Designing a minibinder for a Leucobacter peptidase M23 domain-containing protein

Target sequence: MLLSLVSRAGSVWSVGLEPGTPTLPPADSPYWLPPLGTPLEVSGPYRPPPTPYASGHRGIDLPAAPGELVHAPVGGVVSFVGQVADRHVLSVRVDSRTVVSFEPIEQADAALTEGAQVLPRQPLGIVAEGGHCLDECLHLGVRVDDEYVNPLRYFLGKPVLLPW

Starting binder, 89 residues: QYSSAYNIAVQIFLMYSKEEKEKVKKIAKAAKKAKSMEEARKLVFKEMKKQGIRVYSPELGVIIDDPENEGMNNFVNFLLNVYEYLEEQ

Computed backbone of the complex, before any changes:
Amino acid sequence: MLLSLVSRAGSVWSVGLEPGTPTLPPADSPYWLPPLGTPLEVSGPYRPPPTPYASGHRGIDLPAAPGELVHAPVGGVVSFVGQVADRHVLSVRVDSRTVVSFEPIEQADAALTEGAQVLPRQPLGIVAEGGHCLDECLHLGVRVDDEYVNPLRYFLGKPVLLPW
Amino acid sequence: QYSSAYNIAVQIFLMYSKEEKEKVKKIAKAAKKAKSMEEARKLVFKEMKKQGIRVYSPELGVIIDDPENEGMNNFVNFLLNVYEYLEEQ
């Protein structure tokens, strides 16, 4: 059974014929698990800069307040934990090409340092203060081969156009 | 200020290839012509057949190939958000 939402009607795939409580994806889903424990919501969309120096948004913003728990959407190895400018950042290397990063976040455990292994759904930390979120979001970024990509492709499958 | 559903729909639309975007644009225009969800499902289905496509929904695990399919309402809502985005370009 596909679980798409918990309590909020924000997923693009949950609107329509399924009344009642939204559900989360099954644990064996090929998709990453929403990190805030509720169906994925996006308040700040991915908008890559048209040039390296132009303004843009290199990840997605998820509505959240300081203190909310952040869970690993996928297993991996902590590749960075630390202060970057005015916010704390935690990054997880998912595989040889892919890194997911969270900010602003305070790590859940002092043992979550570089090299620490994390499992899907494992608590990573809590939403913190700082950065562009102004206490209203958690920023999530994904890099593949060191280039930013749209994170939504990991959480939601796009409708696939098939031949008739 | 745009809803989460709109933001997600636009992000998904932008991930399509140029050819796929053109097909989705045409189907979204068909959805907008409708005066009800029931009519939208039928118009969307008709346009899908004209474009020679059906749609697999990875989230629901179904192929949308029937106007009464459980995923069709969600697909129509996606298309209406895409149409709104296109009108603002």

The site consists mostly of target loops, notably L40 to P45, along with a stretch from N150 to W164 that includes helical residues and a short strand, V160 to P163. In the starting design, the binder's first helix lies against target V42, P45 and L152, and its first strand pairs with the target strand. All structures and binding outcomes here are computed by a model rather than measured.

Each variant alters the binder in the current lead, which at first is the starting design.

1. What does R54->D do in the binder's strand? Prediction: It is expected to impair binding. R54 shares a backbone hydrogen bond with target L162, rests against L162 and W164, and hydrogen bonds to the backbone of P163. With aspartate, the model cannot place the binder reliably. A short acid probably lacks both the reach and the hydrogen bond donors that arginine offers here. R54 stays.

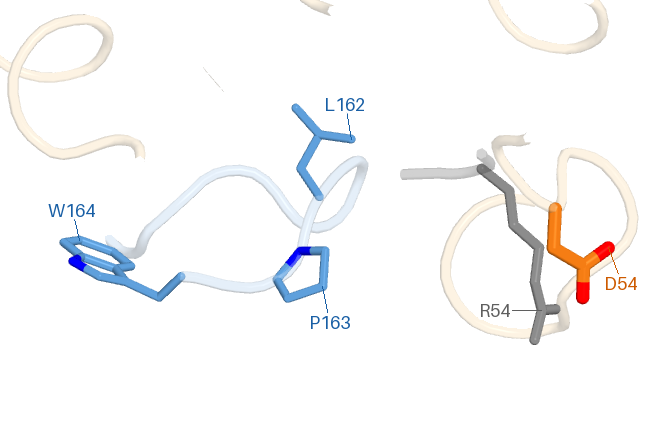
R54->D beside target L162, P163 and W164, with the old side chain in gray, the new one in orange and target residues in blue. Here and below, any dashes link polar atoms that lie close in one sampled model; the discussion ignores those that don't recur across predictions.

2. How does N73->D in the fourth helix fare? Prediction: Modelled binding is about the same. N73 only grazes target G16, and aspartate makes no lasting contact, so there seems to be little at stake. The current lead stands.

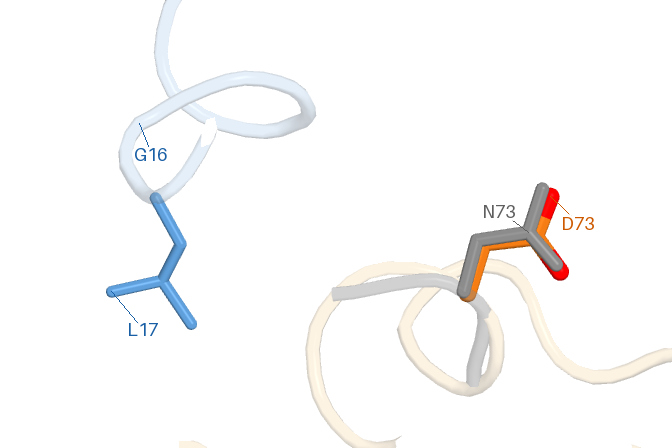
N73->D near target G16 and L17.

3. What follows from L14->E in the first helix? Prediction: The variant is predicted to bind better. Neither side chain consistently touches the target, and although the binder shifts position, the contacts do not explain the gain. This variant becomes the current lead.

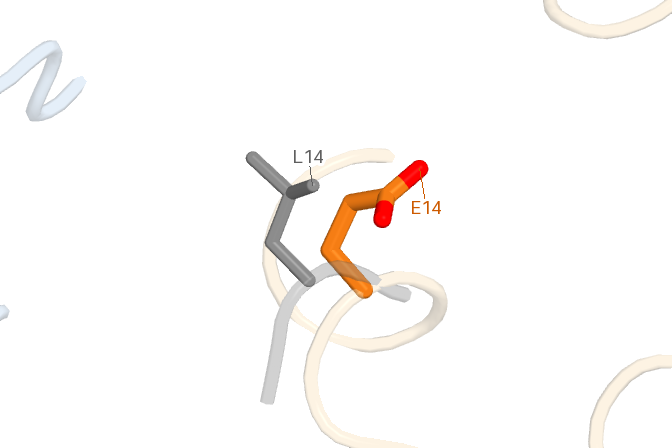
L14->E, with no target residue close enough to draw.

4. What is the effect of P58->T in the loop after the strand? Prediction: The variant is far less likely to bind, by the model. P58 nestles against target Y31, G157 and K158, whereas threonine leaves the binder's placement uncertain. Proline's ring may supply a fit that a branched, polar side chain cannot. The substitution is dropped.

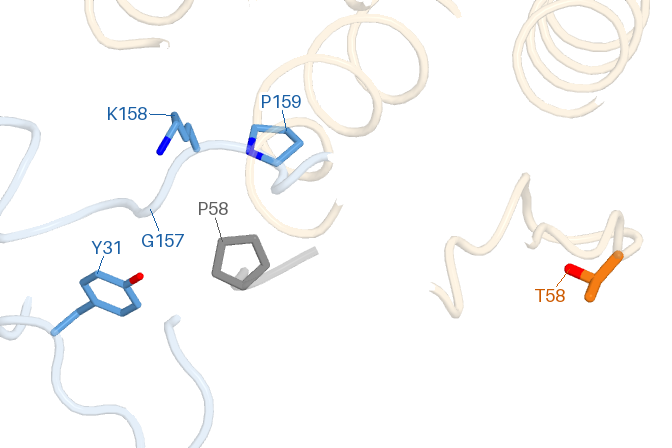
P58->T laid onto the earlier design's pose, with target Y31, G157, K158 and P159.

5. How does P58->Y compare with the current lead? Prediction: Little change in binding is expected. Tyrosine keeps the contacts with target Y31 and G157 but loses K158. As the binder moves, its M15 reaches target K158 and its Y16 reaches target L161, which may compensate. Proline's rigidity thus seems dispensable when another ring covers this patch. With no clear gain, P58 stays.

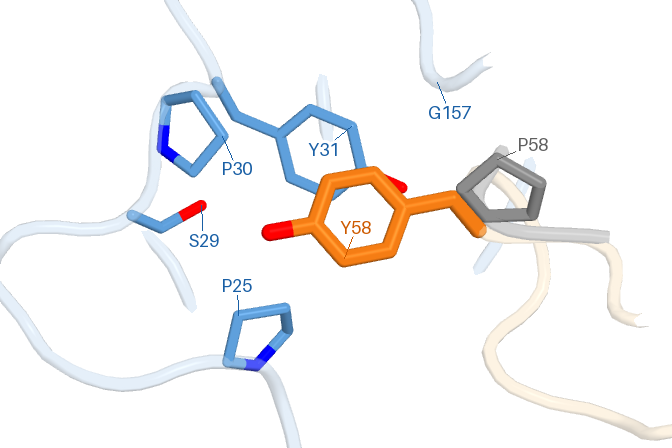
P58->Y near target P30, Y31 and G157, with the old binder laid onto the new pose.

6. What happens with S4->K, early in the first helix? Prediction: The predicted effect is negative. S4 sits against target E41 and hydrogen bonds to the backbone of V42. Lysine holds neither contact, despite having the opposite charge to E41. The binder shifts, its N7 losing the hydrogen bond to target V42 and contact with P45, and its I8 leaving target V42. Lysine is probably too long for this close approach, and S4 is retained.

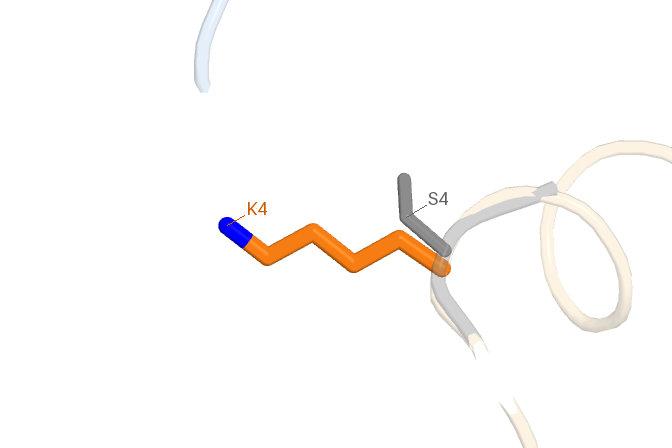
S4->K with the old binder laid onto the new pose and no target residue near enough to draw.

7. Does Y56->D in the strand change the outcome? Prediction: Computed binding is roughly unchanged. Y56 touches target V160 and L162 and shares a backbone hydrogen bond with V160. Aspartate keeps that bond and the L162 contact. In the shifted complex, binder Y16 gains target L161 while binder P58 loses target K158. The strand pairing appears to matter more than the aromatic ring. The current lead keeps Y56.

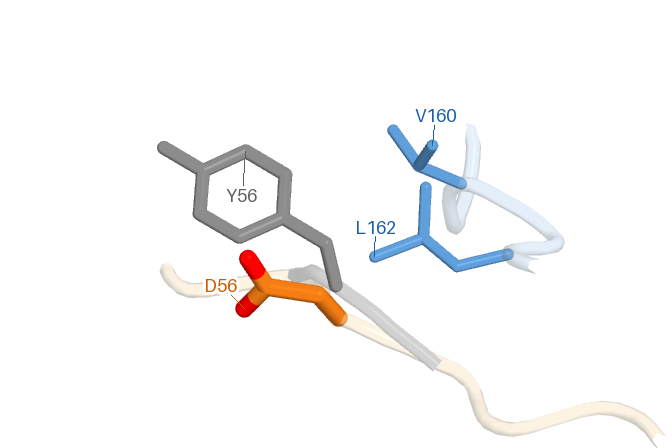
Y56->D beside target V160 and L162.

8. What about Y56->L? Prediction: This variant is predicted to bind worse. The model finds no dependable arrangement, so it is unclear what becomes of tyrosine's contacts with target V160 and L162. Leucine might seem a natural partner for these nonpolar residues, and the contacts do not explain why aspartate is tolerated while leucine is not. Y56 stays.

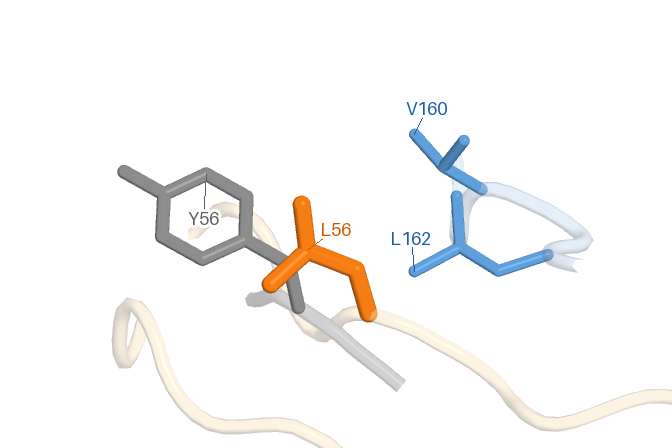
Y56->L beside target V160 and L162.

9. What does Q11->G do in the first helix? Prediction: It is predicted to boost binding greatly. Q11 touches target P45 and L152 and hydrogen bonds to N150 and the backbone of Y46. Glycine makes only a hydrogen bond from its own backbone to target N150. The binder resettles, with its K23 meeting target L161 and its P58 leaving target Y31. Glycine usually costs a helix some stability, but removing the side chain may let this one seat more comfortably. The current lead now carries E14 and G11.

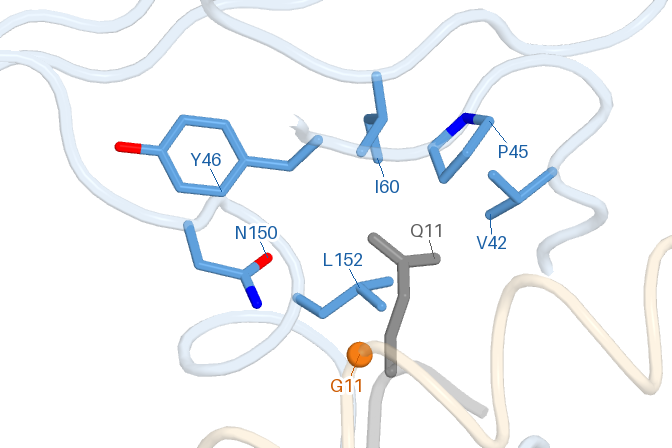
Q11->G among target V42, P45, Y46, N150 and L152.

10. How does S4->D fare? Prediction: It is predicted to diminish binding sharply. Serine's contact with target E41 and its hydrogen bond to V42 give way to a faint brush with V42. The binder moves, and its I8 loses target V42 too, while contacts around target K158 and L161 rearrange. Aspartate lacks serine's hydroxyl donor and may be repelled by target E41. Since lysine also fares poorly, a small neutral donor seems the better fit. S4 stays.

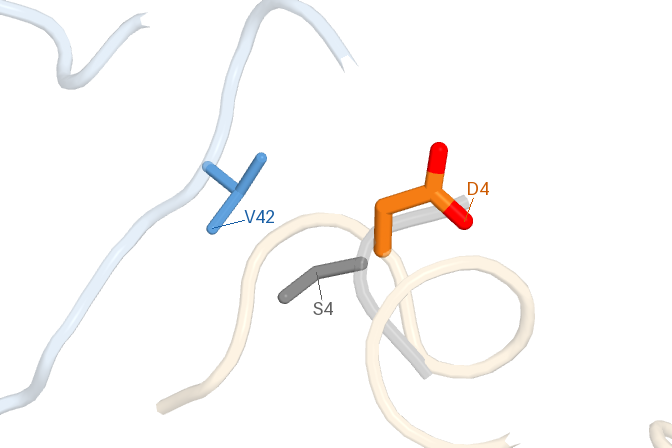
S4->D near target V42, with the old binder laid onto the new pose.

11. What comes of N77->Y in the fourth helix? Prediction: The predicted effect is neutral. Neither residue maintains contact with the target, so the added ring apparently finds no partner. The substitution is not carried forward.

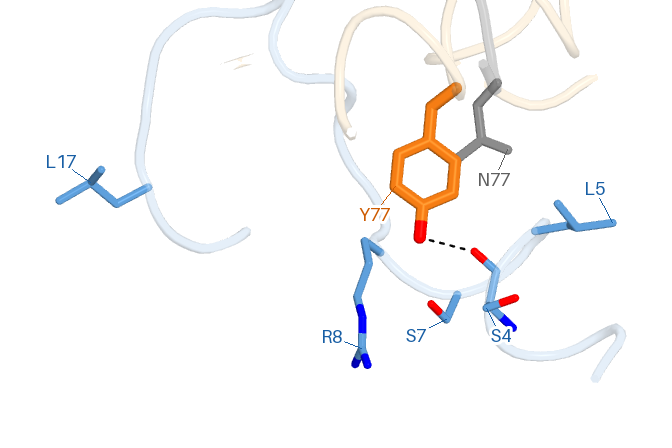
N77->Y with target S4, L5, S7, R8 and L17.

12. What is the effect of G11->W? Prediction: The variant is predicted to bind far worse. Tryptophan lies against target N150 and L152, replacing glycine's hydrogen bond to N150. The displaced binder gains contacts with target L161 and Y31, but its S4 loses target E41, and its N7 loses both its hydrogen bond and its contact with target V42. Together with the glutamine result, this suggests that bulk here levers the start of the helix away. G11 stays.

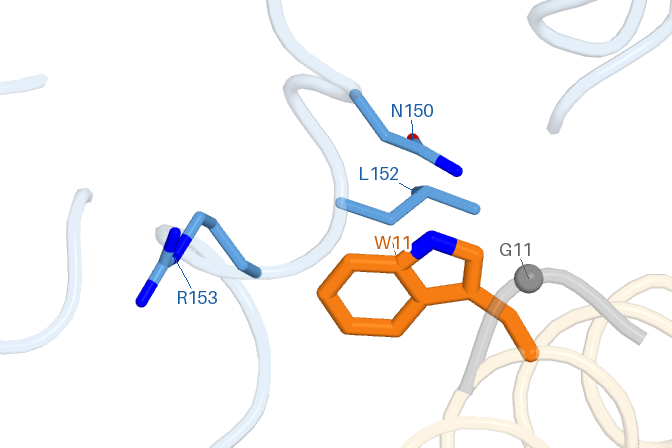
G11->W beside target N150, L152 and R153.

13. What happens with M15->R at the end of the first helix? Prediction: Binding is less likely, by the model. M15 rests on target L152 and R153. Arginine keeps R153, touches K158 and hydrogen bonds to the backbone of L156, but gives up L152. The binder shifts, and its K23 loses target L161. Placing a positive charge close to target K158 while losing a nonpolar contact probably outweighs the new bond. M15 is kept.

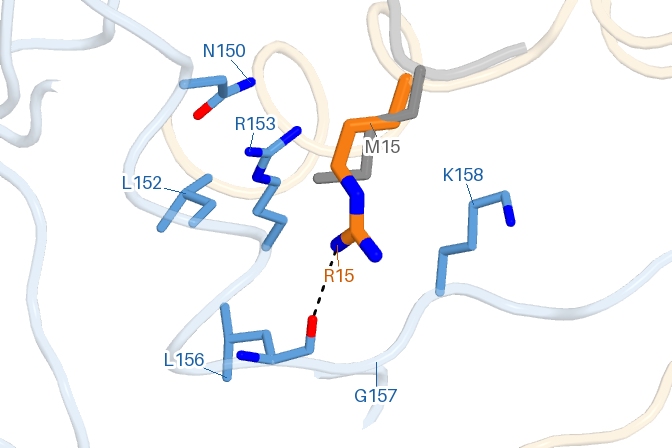
M15->R among target L152, R153, L156 and K158.

14. How does Y16->D in the adjoining loop turn out? Prediction: It is predicted to impair binding severely. Y16 lies along target K158 and P159 and hydrogen bonds to the backbone of P159. Aspartate instead forms a salt bridge with target K158, as does binder E20. Meanwhile, binder I12 loses target K158 and binder V24 loses target L161. Charge pairing appears to be a poor exchange for tyrosine's broad surface and backbone bond. Y16 stays.

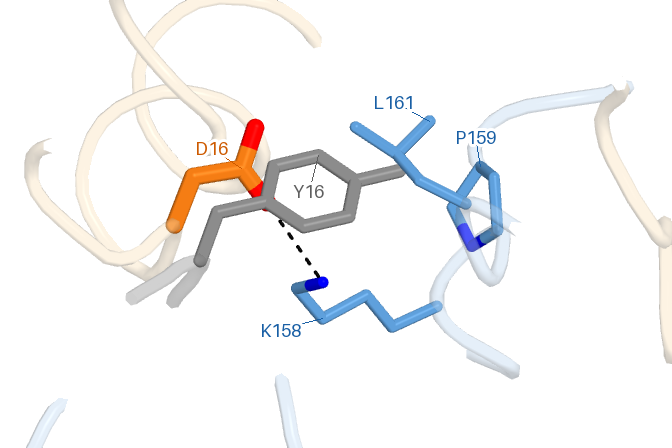
Y16->D beside target K158, P159 and L161.

15. Does L60->G, in the loop after the strand, alter binding? Prediction: The model rates it about level with the current lead. Neither leucine nor glycine engages the target steadily, which fits a position outside the interface. L60 remains.

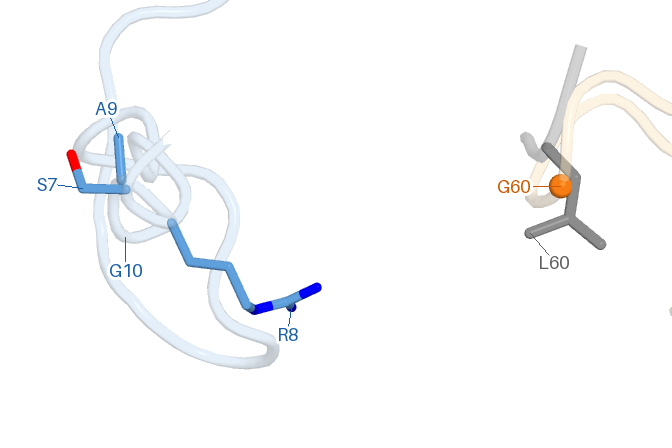
L60->G with target S7, R8, A9 and G10.

16. What does I8->W do in the first helix? Prediction: The predicted effect is strongly negative. I8 fits against target V42 and L156. Tryptophan keeps V42, loses L156, reaches target P22, L40, L152 and F155, and hydrogen bonds to the backbone of L40. The binder shifts, gaining some contacts elsewhere while its K23 loses target L161. Contacts alone do not explain the drop, though the large ring may force a less favorable seating of the helix. I8 stays.

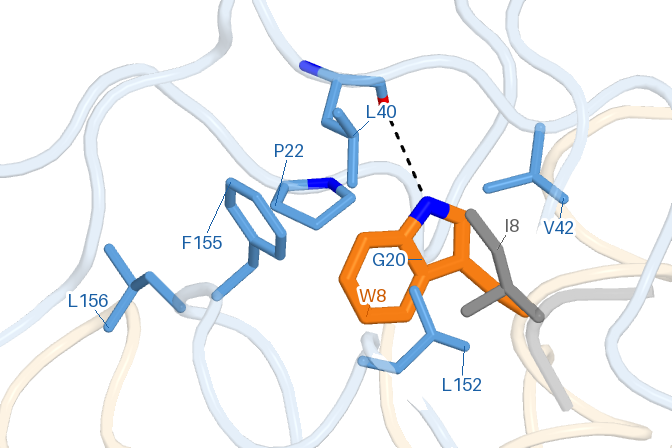
I8->W among target P22, L40, V42, L152, F155 and L156.

The best design overall carries L14->E and Q11->G, and is predicted to bind far better than the starting design, with a confidently modelled interface.

Final binder: QYSSAYNIAVGIFEMYSKEEKEKVKKIAKAAKKAKSMEEARKLVFKEMKKQGIRVYSPELGVIIDDPENEGMNNFVNFLLNVYEYLEEQ

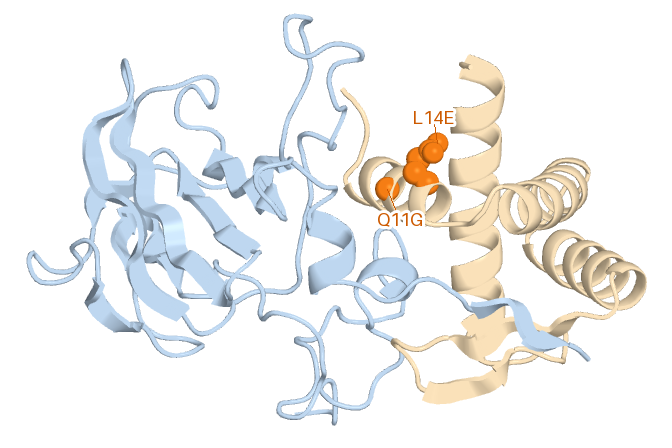
The final complex, with the target in pale blue, the binder in pale orange and the substitutions L14->E and Q11->G as orange spheres.

The predictions favor a binder whose first helix fits closely against the target. That means a small hydrogen bond donor at binder position 4 for the target V42 backbone, a moderately sized nonpolar residue at 8, glycine at 11 facing target N150, and an uncharged, flexible side chain such as methionine at 15. Tyrosine at 16 is favored for covering target K158 and P159. Glutamate at 14 is also preferred, for reasons the contacts leave open.

The other half of the modelled interface pairs the backbones of binder G52, R54 and Y56 with target W164, L162 and V160. Arginine is favored over aspartate at 54, position 56 accepts tyrosine or aspartate, and 58 accepts proline or tyrosine. Binder E20, K23 and V24 surround target L161, and binder F45, K49 and D65 meet target W164, though their preferences are untested.

The predictions weigh against lysine or aspartate at binder position 4, tryptophan at 8 or 11, arginine at 15, aspartate at 16, leucine at 56 and threonine at 58. They favor preserving the fit of the helix and strand over simply adding contacts or charge pairs.